Target, the pyrroloquinoline quinone biosynthesis peptide chaperone PqqD from a Candidatus Melainabacteria bacterium: MADGLENIVKESVLQMAHGVRLKDDEERQCKLLLMPECIVKLNHSASEVLELVDGNRTIEMIYSELAVRYEDDTLHRDLAEFLMDALSRGWIELKQ

Starting minibinder, 65 residues: RPRFGDFIIIRLNDEETLGRLFDDVEPSEPERAIIRKWYERLRARWTPESVDRFLDEASEEIRAR

The site on PqqD spans strands and helices. The strands present hydrophobic L32, L34 and I39, bordered by basic R21, K23 and K41 and by R28 in a loop. The helices contribute V49, L75, L79 and F82, along with acidic D78 and D85. Everything said here about binding, structures and outcomes alike, comes from computational prediction rather than measurement.

Each variant makes swaps in the parent sequence, the best binder so far. At first that is the starting design, which cannot be placed reliably on the target.

## Variant 1: S50→G and S59→D

Swapping two serines in the binder's third helix, S50→G and S59→D, leaves predicted binding unchanged. Glycine tends to loosen a helix and aspartate adds negative charge, but the binder still has no settled position in which to judge either effect. Neither swap is kept.

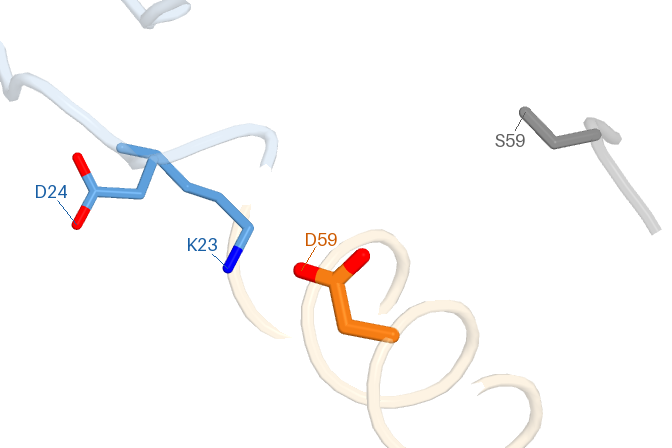
S59→D near target K23 and D24, with the old binder laid onto the new pose; the old side chain is gray, the new one orange and target residues blue. Each close-up shows one of several predicted models, with close polar atoms joined by dashes; the text goes by what most predictions agree on, which may be fewer bonds.

## Variant 2: P2→Y

P2→Y, in the binder's opening loop, makes no appreciable difference to predicted binding. Tyrosine frees the backbone from proline's constraint and offers an aromatic ring, yet it finds no consistent partner on the target. Proline stays.

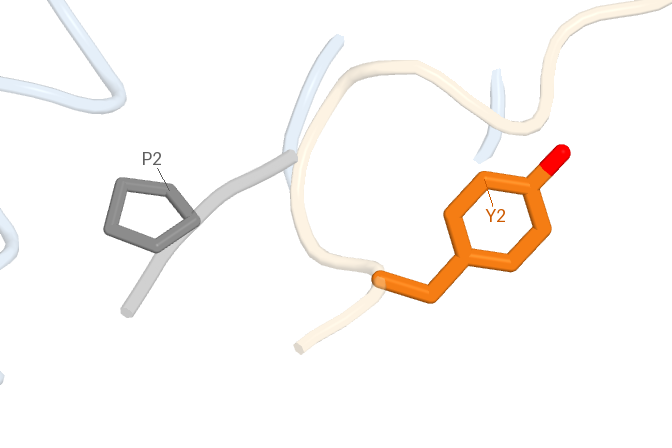
P2→Y, with the old binder laid onto the new pose and no target residue close enough to draw.

## Variant 3: S59→E

With S59→E in the third helix, predicted binding is unchanged. Glutamate carries its charge farther out than the aspartate tried earlier, but the docking remains uncertain and the swap is dropped.

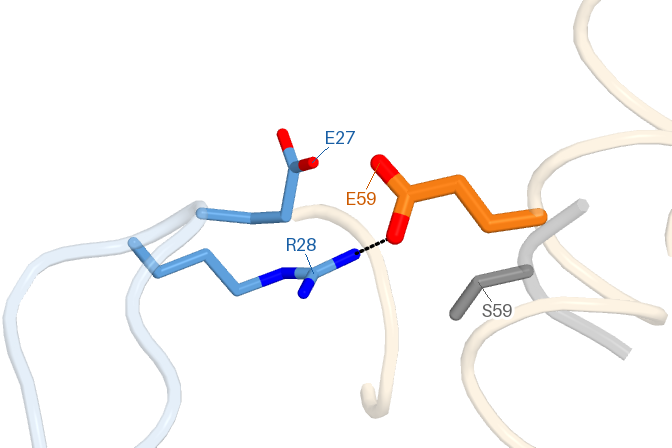
S59→E beside target E27 and R28.

## Variant 4: R1→Y

R1→Y, at the binder's N-terminus, is predicted neither to strengthen nor to weaken binding. Trading a positive charge for an aromatic ring does not settle the binder on the target, and arginine is retained.

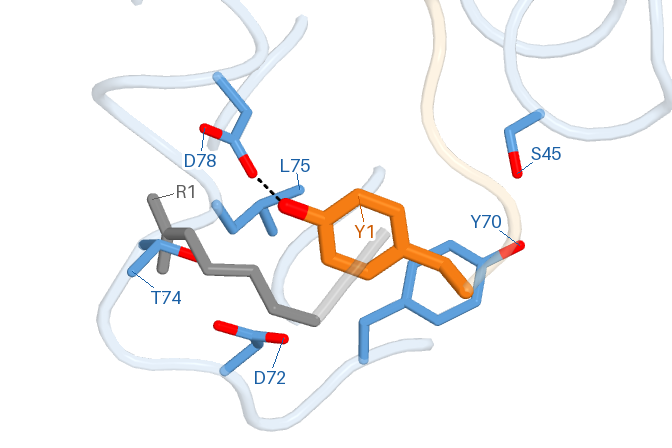
R1→Y near target Y70, D72, L75 and D78, with the old binder laid onto the new pose.

## Variant 5: P2→D

P2→D leaves predicted binding where it was. Like tyrosine, aspartate makes no lasting target contact, which suggests that this loop position has little influence in the starting design. The parent sequence stands.

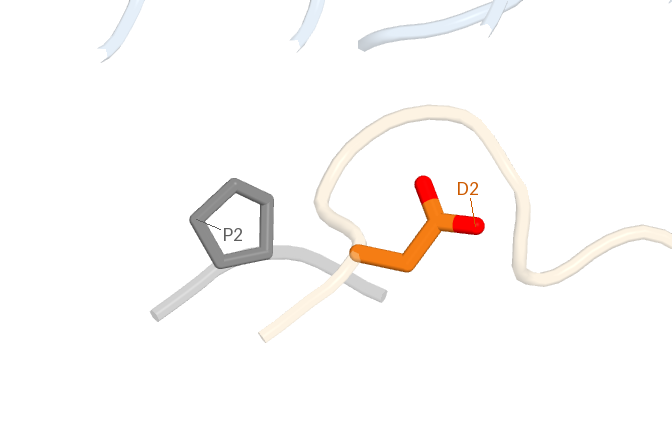
P2→D, with the old binder superposed on the new pose and no target residue within drawing distance.

## Variant 6: R1→H and L21→I

Combining R1→H with L21→I, in the binder's first helix, gives about the same predicted binding. There are now contacts to describe, however. Binder H1 rests against target D78 and E81, while binder I21 meets target L32 and I39 and forms a backbone hydrogen bond with target R28. Plausible contacts alone do not make a better design, and neither swap is carried forward.

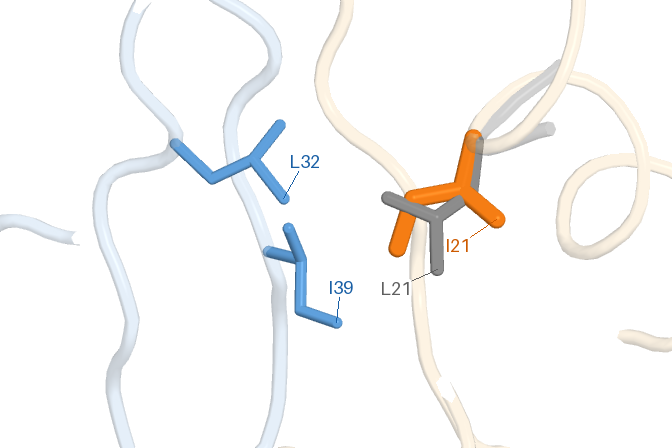
L21→I with target L32 and I39.

## Variant 7: I10→K and L21→F

I10→K in the binder's strand, together with L21→F, is predicted to weaken binding. One swap puts a charge in place of a hydrophobic, strand-favoring residue, and the other adds bulk to the first helix. Neither parent nor variant docks convincingly, so contacts cannot tell us which matters. The pair is discarded.

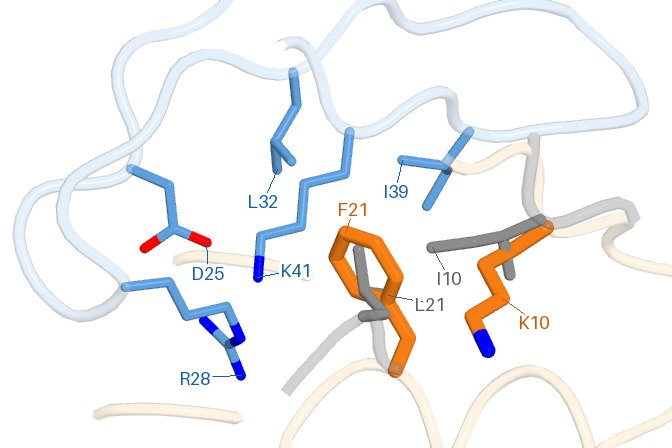
L21→F and I10→K with target D25, R28, L32, I39 and K41.

## Variant 8: F4→Q

Predicted binding is reduced by F4→Q in the opening loop. A polar amide replaces an aromatic ring, but with the binder's placement uncertain both before and after, the loss cannot be traced to a particular contact. Phenylalanine stays.

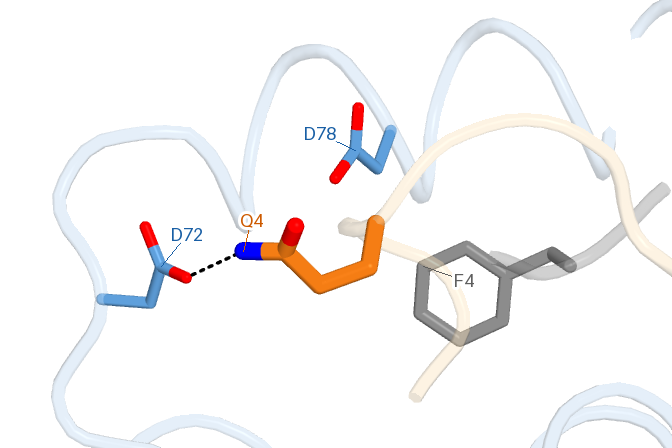
F4→Q near target D72 and D78, with the old binder laid onto the new pose.

## Variant 9: L21→M

L21→M has no clear effect on predicted binding. Methionine keeps this first-helix position hydrophobic while making it more flexible, and the complex remains poorly defined. The starting design is still the parent sequence.

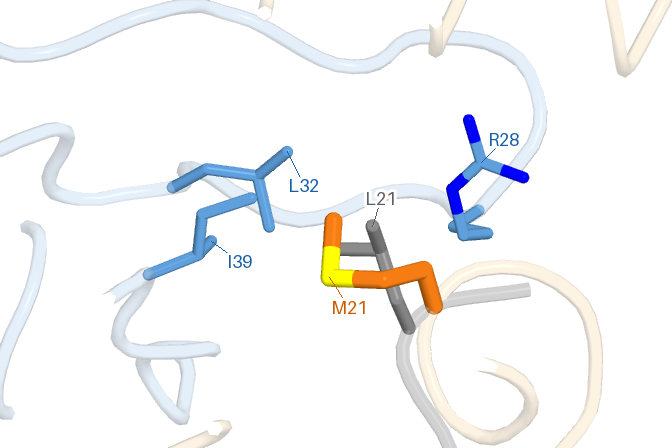
L21→M with target R28, L32 and I39.

## Variant 10: D52→E and L55→V

D52→E and L55→V, both in the third helix, improve predicted binding. The binder now has a definite position. Its E52 forms salt bridges with target R21 and K23 and lies against target L34, while its V55 sits against target K23 and L32. Glutamate's extra methylene may help it reach the basic residues, and the smaller valine may let the helix approach more closely, but neither swap is tested alone.

In this arrangement the binder's strand pairs with the target's backbone, and binder F4 nestles among target V49, L75, L79 and F82. This variant becomes the parent sequence.

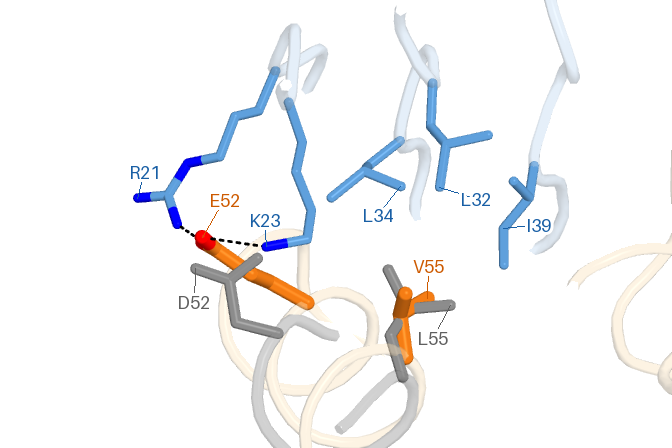
D52→E and L55→V with target R21, K23, L32, L34 and I39.

## Variant 11: F4→K and I8→L

F4→K in the loop and I8→L in the strand leave predicted binding unchanged. Lysine abandons the hydrophobic pocket that phenylalanine occupied and lies by target D85. Binder L8 keeps the backbone hydrogen bond to target K41 and also leans against that residue.

The loop rearranges: binder R1 picks up target S45 and D78, and binder P2 reaches target V49, while binder R3 loses target N43 and binder F7 loses target L42 and R89. These gains and losses may offset one another. Neither swap is kept.

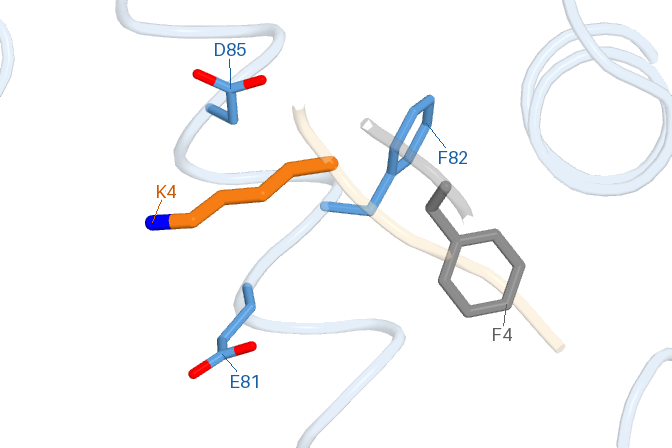
F4→K near target E81, F82 and D85, with the old binder laid onto the new pose.

## Variant 12: I8→V

Predicted binding holds steady with I8→V. Valine makes the same main-chain hydrogen bond to target K41 as isoleucine, so this strand position probably contributes chiefly through its backbone. The parent sequence keeps isoleucine.

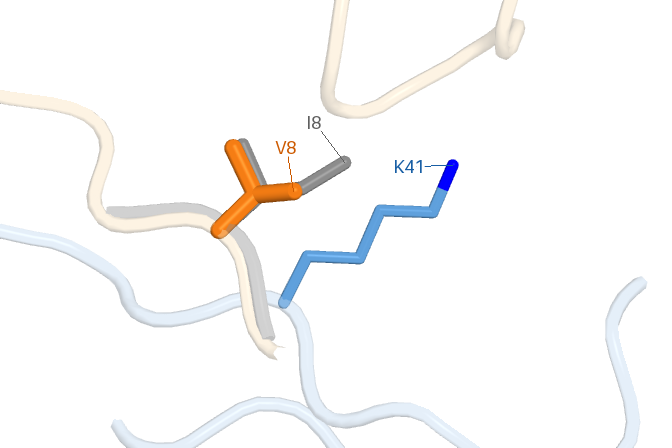
I8→V beside target K41.

## Variant 13: D6→H and L12→N

D6→H and L12→N, in the loops flanking the binder's strand, reduce predicted binding. In the parent, binder D6 only grazes target N43, whereas binder L12 makes a main-chain hydrogen bond with target E37 and lies along target E37, C38 and I39. After the swaps the binder has no reliable placement. Losing leucine's hydrophobic contact is the likelier cause, although histidine's part cannot be separated. Both swaps are rejected.

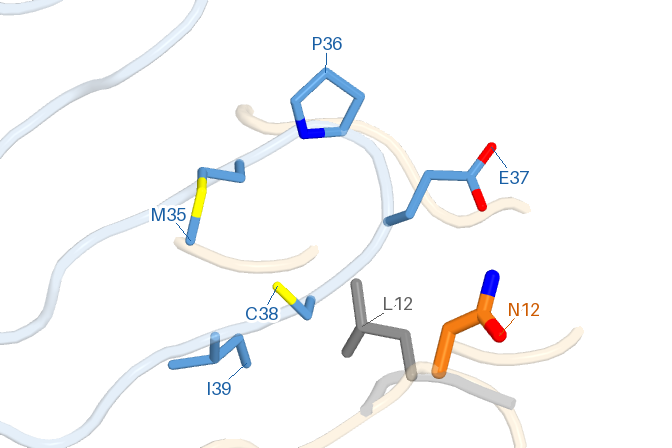
L12→N with target M35, P36, E37, C38 and I39.

## Variant 14: I8→K and R20→Q

Pairing I8→K with R20→Q in the first helix produces no real shift in predicted binding. Even lysine preserves the strand's backbone bond to target K41. Binder Q20 only brushes that residue, where arginine had a backbone hydrogen bond, while binder I10 gains contact with it. Position 8 again looks tolerant, and the parent sequence stands.

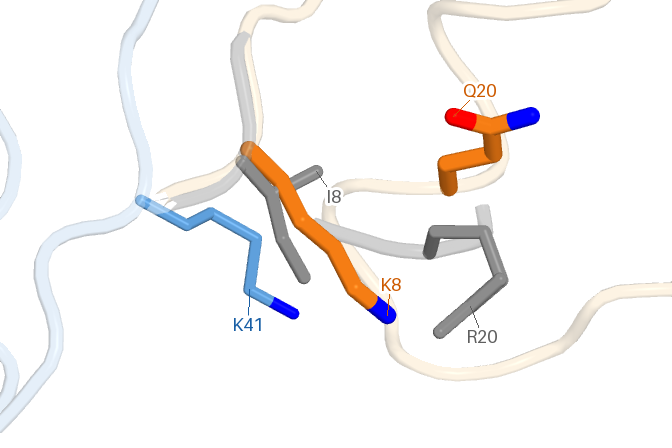
I8→K and R20→Q around target K41.

## Variant 15: R3→Y

After R3→Y in the opening loop, predicted binding is much the same. The backbone hydrogen bond to target N43 survives a very different side chain, suggesting that it needs neither charge nor ring. The swap is not retained.

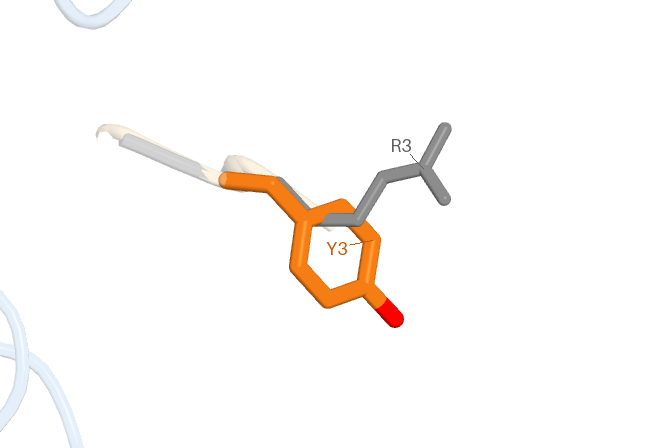
R3→Y, with no target residue near enough to be drawn.

## Variant 16: L21→F

L21→F, now on its own, is predicted to strengthen binding. Phenylalanine keeps leucine's contacts with target L32 and I39, extends to target R28 and adds a backbone hydrogen bond with target K41. Its broad ring plausibly covers this patch more fully than the isoleucine or methionine tried earlier. Elsewhere, binder F7, W46 and F54 gain contacts with target N43, E37 and I39 respectively, while binder D24 loses its salt bridge to target K41.

This points to I10→K as the liability in variant 7, though that variant also had a different parent. F21 joins the parent sequence.

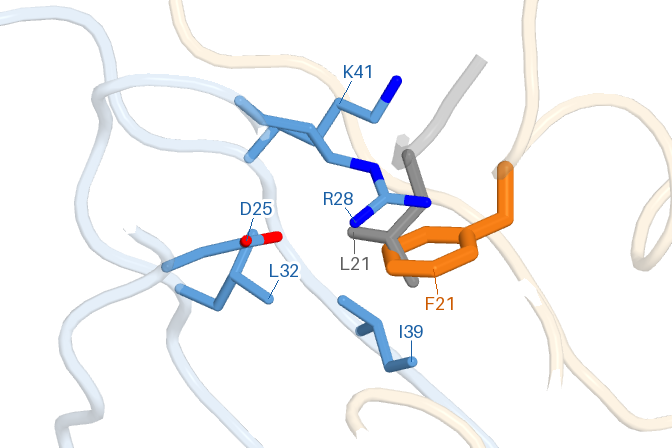
L21→F with target D25, R28, L32, I39 and K41.

## Variant 17: P48→A

P48→A, early in the third helix, improves predicted binding by a large margin. Proline only skims target G19 and R21, whereas alanine settles against hydrophobic target L34. Binder I10 and V55 both gain contact with target I39, while binder L12, F54 and V55 lose target C38, I39 and K23 respectively.

One methyl contact seems too little for so large an effect, so removing the proline ring probably lets the helix reseat on the target's sheet. A48 is carried forward.

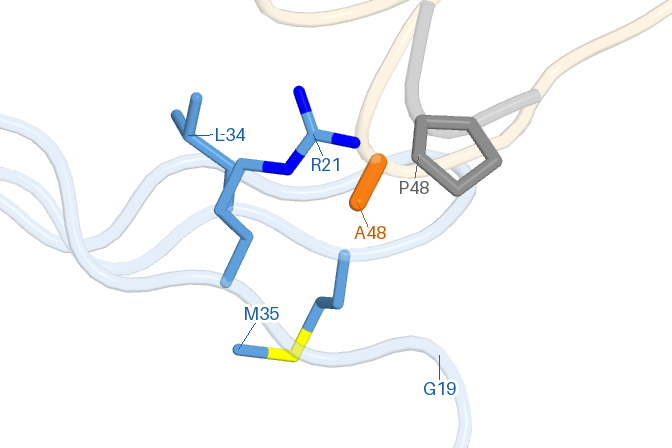
P48→A with target G19, R21, L34 and M35.

## Variant 18: R11→P and W46→I

R11→P in the strand, with W46→I in the loop before the third helix, sharply reduces predicted binding. Binder position 11 has only a glancing contact with target E37 and C38 either way. Binder I46 keeps target P36 but loses tryptophan's contact with target E37, and binder I9 and L12 gain target C38.

These modest changes do not explain the size of the drop. Proline lacks a backbone NH and may distort the strand, or the tryptophan may support the binder's fold. Neither swap is kept.

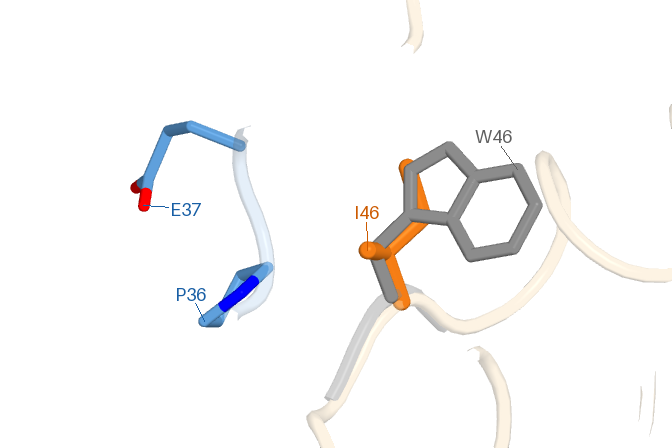
W46→I beside target P36 and E37.

## The resulting design

The best design overall carries L21→F, P48→A, D52→E and L55→V. Its predicted binding is greatly improved over the start, and its interface is modelled with confidence.

Final sequence: RPRFGDFIIIRLNDEETLGRFFDDVEPSEPERAIIRKWYERLRARWTAESVERFVDEASEEIRAR

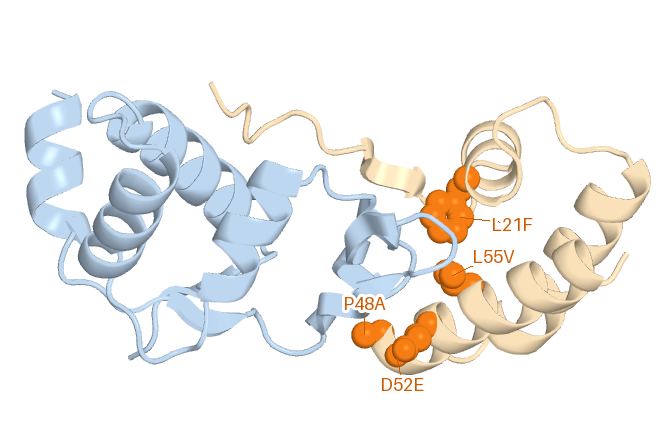
The whole final complex, with the target pale blue, the binder pale orange and the side chains that differ from the start as orange spheres.

## What PqqD wants from a binder

The predictions favor hydrophobic cover over target L32, L34 and I39, with acidic residues at the basic rim. On the binder, that means an aromatic ring at 21, a small alanine rather than proline at 48, and glutamate at 52 with valine at 55, which are supported only as a pair. In the final model, binder V51 adds to the cover and binder D56 forms a salt bridge with target K23.

They also favor an intact strand, with binder I8, I10 and L12 bonding backbone to backbone with target K41, I39 and E37. Binder position 8 accepts varied side chains. Hydrophobic residues at 10 and 12 and tryptophan at 46 look worth keeping, and proline at 11 worth avoiding, though each inference comes from a double swap.

On the helical side, binder F4 lies against target V49, L79 and F82, and binder F7 against target L42, F82 and W91. F7 is never varied, and the evidence on F4 is mixed: glutamine reduces predicted binding in the starting design, while lysine is tolerated later alongside I8→L. Keeping both rings is the cautious choice, but the predicted gains all come from swaps facing the target's sheet.